Side-chain swaps in a minibinder against an HTH cro/C1-type domain-containing protein

The target was an HTH cro/C1-type domain-containing protein: MVRLPLTPAEVERGQRLGALLRRARGERSMLDTALAAGVSPETLRKIETGRVATPAFPTIAAISDALGLSLDAVWAEISRPEPGTRTPGSDHHVQERLAS

The starting minibinder was: SGERKKVALELGYELLEMVKNAPKATKEDIHELDKKFNKAEDEFPGYKGLIKLYDVLVPFRYNKVLGLMSDDELIEKYSKDVEKVIKEVKEEQ

Every structure and every effect on binding described here was computed, not measured.

The first trial made the swap Y54->W, and with it the binder was predicted to underperform its parent, the starting design. Y54, on the binder's third helix, had rested against target M30 and R45. With tryptophan there, the binder could not be placed reliably, perhaps because the larger ring fitted poorly against those side chains.

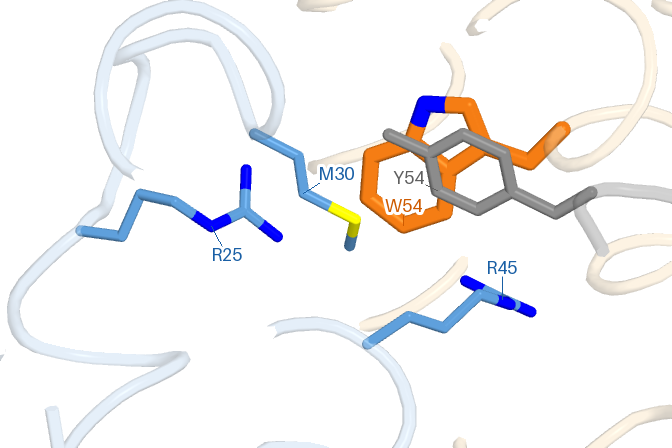
Y54->W with target R25, M30 and R45, showing the old side chain in gray, the new one in orange and target residues in blue. These views use one predicted model apiece and draw its polar contacts as dashes; a bond that most other predictions lack is treated as absent in the text.

Where D34->L was made, on the second helix, predicted affinity slipped. The aspartate had only grazed target S29 and M30, and the variant gave no dependable pose. Such light contacts hardly explained the loss, though a hydrophobic side chain may have suited this largely polar patch poorly.

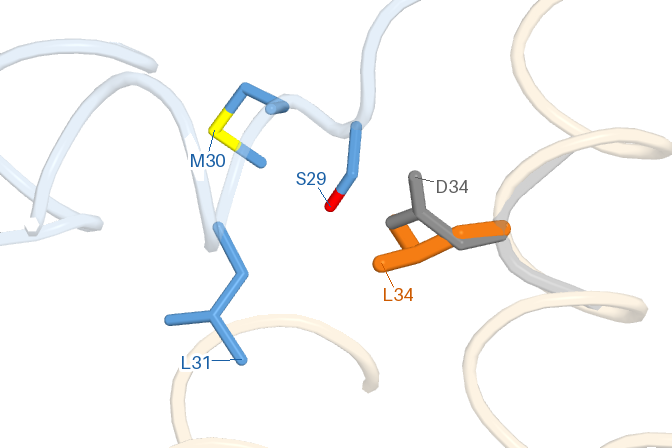
D34->L laid onto the parent's pose, near target S29, M30 and L31.

The modelled effect of E41->Q + D42->M on binding was detrimental. Both second-helix acids had formed salt bridges, binder E41 with target R45 and binder D42 with target R22. The variant's placement was uncertain. Removing two charges that faced arginines was the likely cause, but neither swap could be blamed individually.

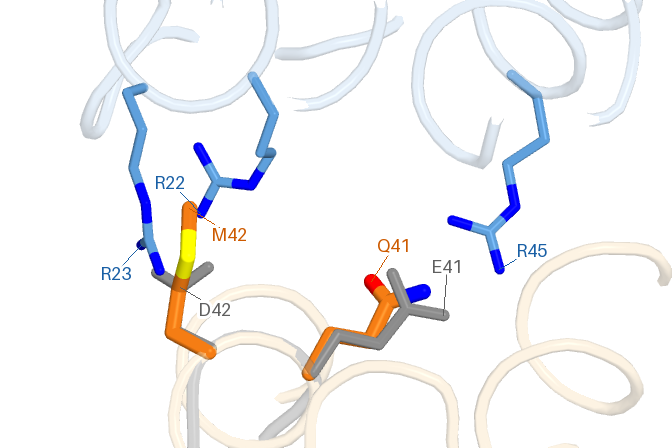
E41->Q + D42->M laid onto the parent's pose, with target R22, R23 and R45.

With D42->Q + L50->T included, the binder was expected to fall short of the parent. Glutamine kept position 42 polar but lacked the charge to pair with target R22, while binder L50, on the third helix, had only brushed target R45. No convincing complex emerged. The missing charge was again a suspect, although threonine could also have unsettled the helix.

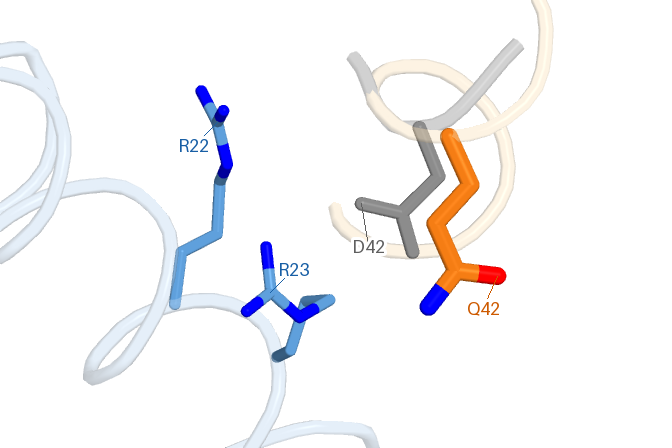
D42->Q beside target R22 and R23.

When D55->P was introduced, computed affinity fell. From the third helix, D55 had made salt bridges to target R45 and R51, and the variant had no well-defined binding mode. Proline offers neither a charge nor a backbone amide hydrogen, so it probably gave up those bridges and may have distorted the helix as well.

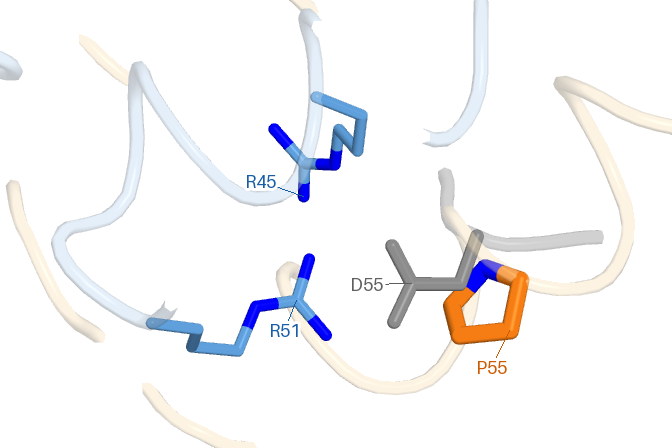
D55->P laid onto the parent's pose, with target R45 and R51.

The predicted effect of Y62->V was unfavorable. This third-helix tyrosine had lain against target P41, a common pairing of aromatic ring and proline, and the valine variant could not be positioned with confidence. In this parent, a short, branched side chain apparently could not stand in for the ring.

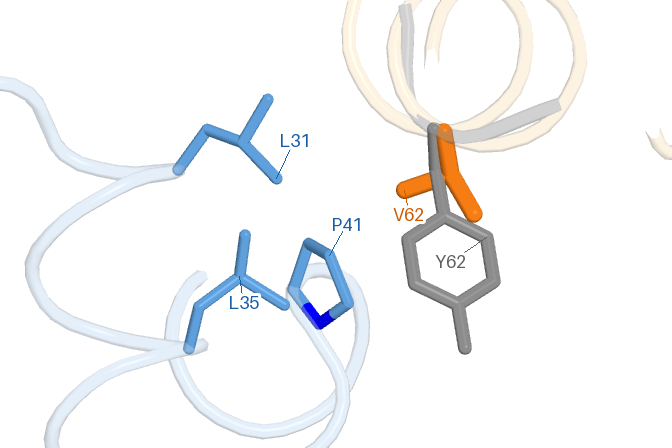
Y62->V laid onto the parent's pose, near target L31, L35 and P41.

Carrying Y62->M, the binder was also predicted to trail the parent. Methionine is longer than valine and more comfortable in a helix, yet it too left the pose unresolved. That suggested that, in the starting design at least, hydrophobicity alone did not replace the tyrosine's fit against target P41.

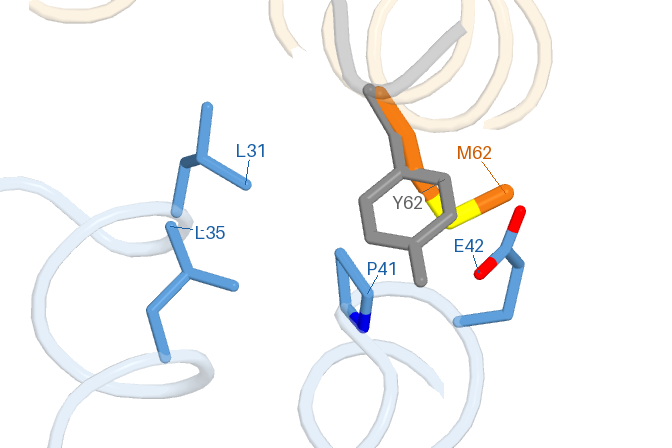
Y62->M laid onto the parent's pose, near target L31, L35, P41 and E42.

Where E41->D was made, modelled affinity dropped. The binder's glutamate had reached target R45, and aspartate kept the charge on a side chain one methylene shorter. There was no trustworthy structure to inspect, but the result implied that reach mattered here as well as charge.

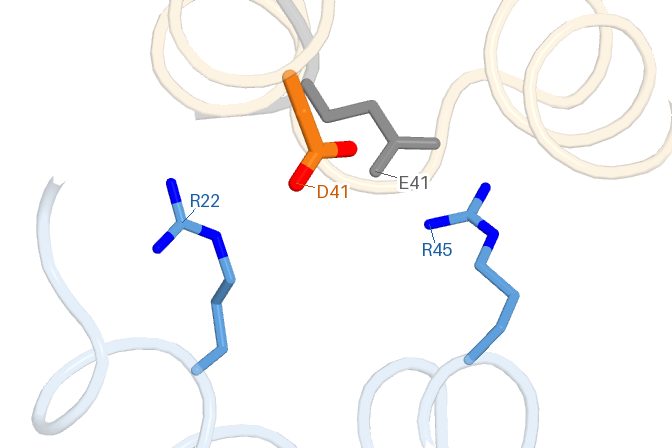
E41->D laid onto the parent's pose, with target R22 and R45.

The effect of R61->Q on predicted binding was strongly favorable, and this variant became the parent. On the third helix, R61 had hydrogen-bonded to target S29, leaned on L31 and formed a salt bridge with D32. Glutamine only skimmed S29 and L31, so the local contacts did not explain the gain.

Elsewhere, binder Y54 lost its contact with target M30, but the second helix engaged more fully. Binder H31 gained a hydrogen bond to the backbone of target S29, binder D34 a salt bridge with target R25, and binder K35 a contact with target E27. Possibly the smaller, neutral side chain let the binder settle better against an arginine-rich surface.

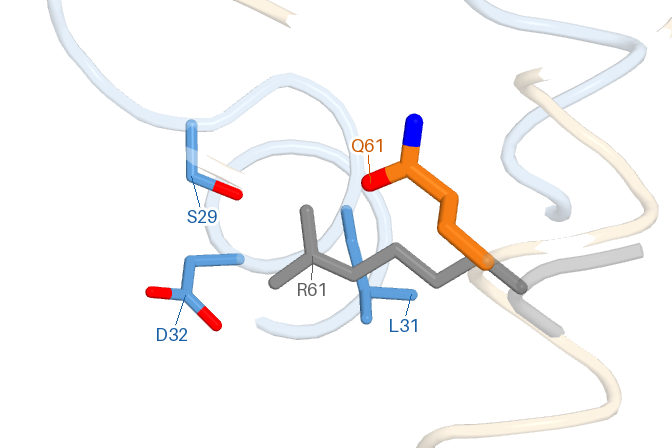
R61->Q with target S29, L31 and D32.

With Y62->A + V89->I added, the binder was expected to track its new parent closely. Y62 had packed against target L31 and P41, which alanine scarcely reached. Position 89, on the fourth helix, made no lasting target contact with either side chain. The reduced packing thus carried no evident cost in this pair of swaps, and the parent was kept.

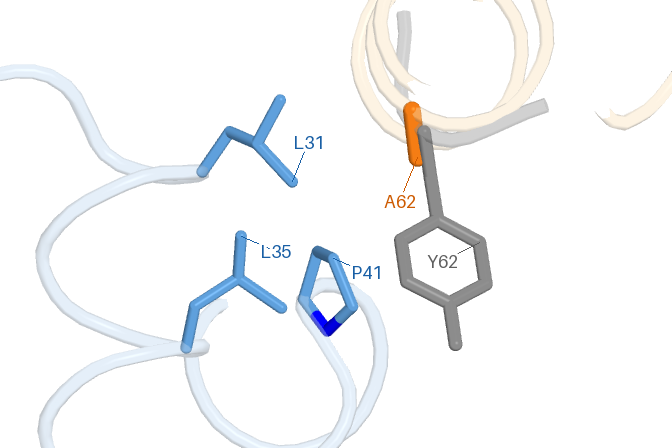
Y62->A near target L31, L35 and P41.

Where K35->Y + N38->D was made, on the second helix, computed affinity was preserved. Tyrosine lay against target E27 as lysine had. Binder N38 had contacted target R22 and hydrogen-bonded to R25, and aspartate formed salt bridges with both. However, binder D34 lost its own bridge to R25, so the two acids may have competed for one arginine. Neither swap was carried forward.

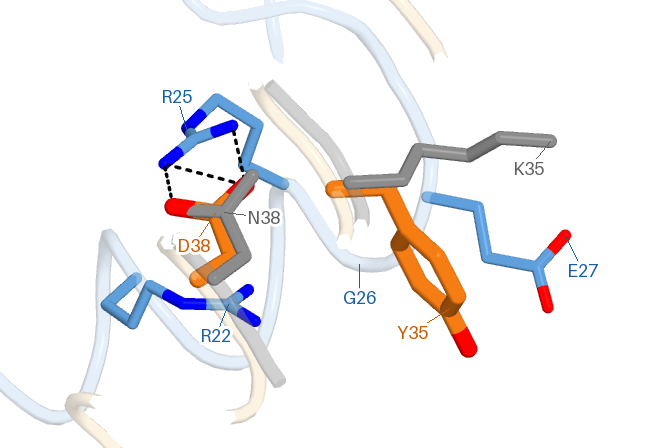
K35->Y + N38->D with target R22, R25, G26 and E27.

The effect of D55->F + P59->V, both on the third helix, was to weaken predicted binding. Phenylalanine traded the salt bridges with target R45 and R51 for packing against M30, P41, E42 and R45, while valine lost the proline's faint contact with target E42. The binder shifted, and although its D34 and N38 picked up contacts, its K27 lost a salt bridge with target D32 and its H31 lost hydrogen bonds to the backbone of target E27 and S29. The added packing seemingly did not repay the polar losses, though the two swaps were not separated.

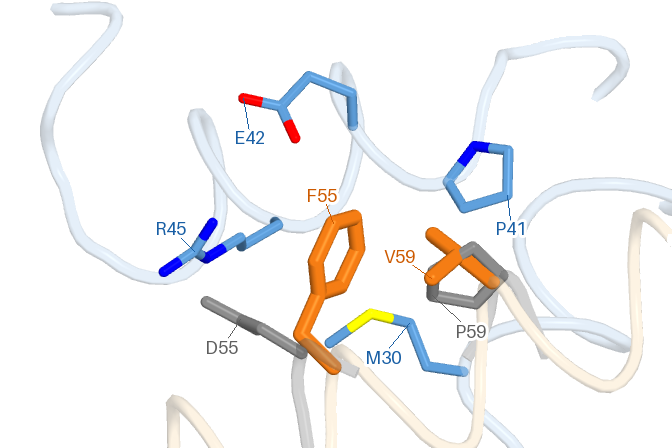
D55->F + P59->V, with the parent laid onto the new pose, near target M30, P41, E42 and R45.

With K48->E included, the binder was predicted to match the parent, which stayed in place. Neither side chain at this third-helix position held a steady contact with the target. Extra negative charge apparently did little without a partner within reach.

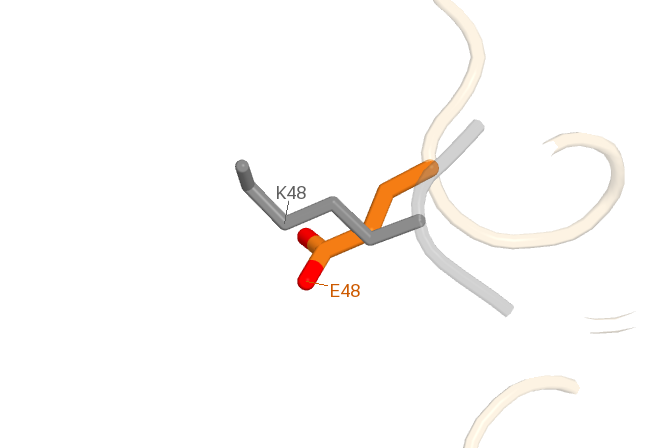
K48->E, with no target residue close enough to be drawn.

When G2->N + G49->L was introduced, modelled affinity held level. These positions, on the first and third helices, did not engage the target before or after. Replacing glycine can stabilize a helix, but no benefit showed here, and the swaps were not retained.

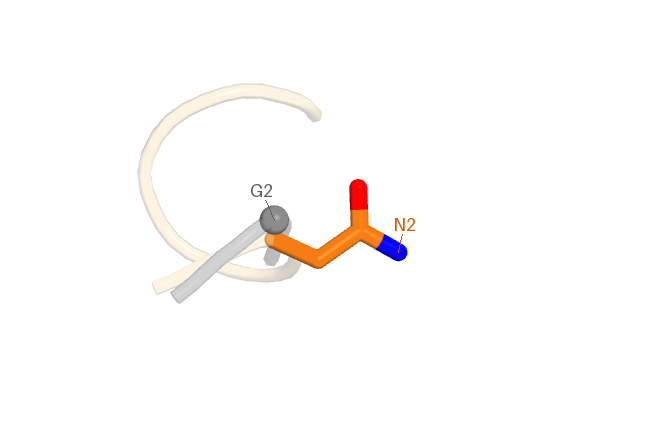
G2->N, with no target residue near enough to show.

The computed effect of V89->I alone was neutral, leaving the parent unchanged. As before, neither valine nor isoleucine made a persistent target contact, consistent with a conservative change outside the interface.

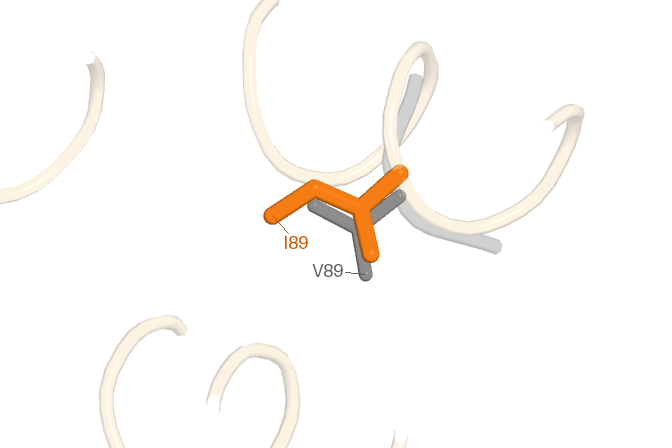
V89->I, with no target residue within drawing range.

Carrying Y62->A alone, the binder was expected to keep pace with the parent, and the swap was not adopted. Alanine again gave up most of the packing against target L31 and P41, this time with no second swap that could have compensated. Valine and methionine had been harmful while the binder still had R61, so the interface with Q61 may have depended less on the ring. Different replacements were tried in the two parents, however, which left that reading tentative.

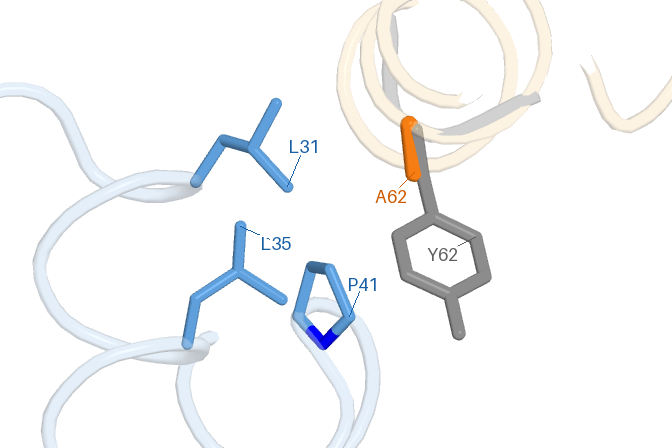
Y62->A beside target L31, L35 and P41.

Where D34->E + L74->A was made, predicted affinity climbed, and both swaps were kept. Glutamate preserved the salt bridge with target R25 while also packing against S29 and hydrogen-bonding to the backbone of M30. Nearby, binder K35 gained a salt bridge with target E27. Position 74, on the fourth helix, had no steady target contact in either form. The longer acid offered a plausible explanation, but neither swap was tested alone, so the credit belonged to the pair.

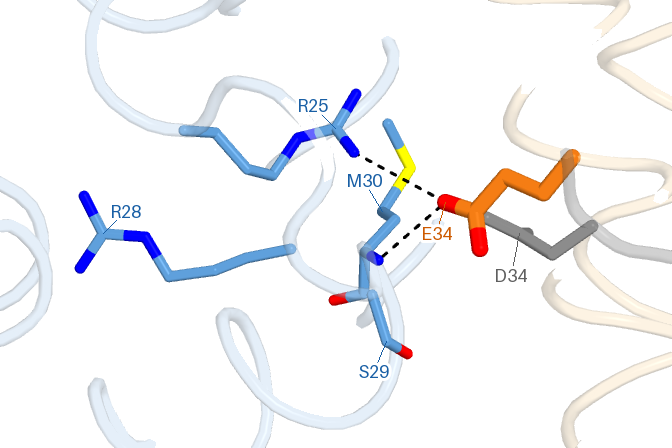
D34->E with target R25, R28, S29 and M30.

The best design overall carried D34->E + R61->Q + L74->A. Its interface was modelled with confidence, and it was predicted to bind far better than the start.

Its sequence was: SGERKKVALELGYELLEMVKNAPKATKEDIHELEKKFNKAEDEFPGYKGLIKLYDVLVPFQYNKVLGLMSDDEAIEKYSKDVEKVIKEVKEEQ

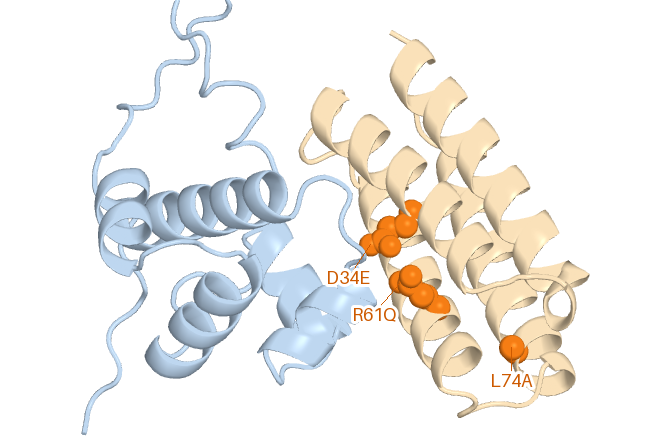
The whole final complex, with the target in pale blue, the binder in pale orange and the side chains changed by D34->E + R61->Q + L74->A as orange spheres.

For this target, the predictions favored a binder whose second and third helices set acids against the target's arginines: E34 against R25, D42 against R22, E41 against R45, and D55 against R45 and R51. Length appeared to count, with glutamate preferred over aspartate at binder position 41 and probably at 34. Around these, binder K27 and K35 paired with target D32 and E27, while binder H31 hydrogen-bonded to the target backbone and N38 to target R25.

Packing came from binder Y54 against target M30 and R45, binder V58 against target P41, E42 and R45, and binder Q61, Y62 and V65 around target L31. The clearest preference was for glutamine over arginine at position 61, and with glutamine present, position 62 tolerated alanine. The predictions argued against tryptophan at 54, leucine at 34, variants lacking the acids at 41, 42 or 55, and valine or methionine at 62 alongside R61. Swaps confined to positions outside the interface brought no predicted gain.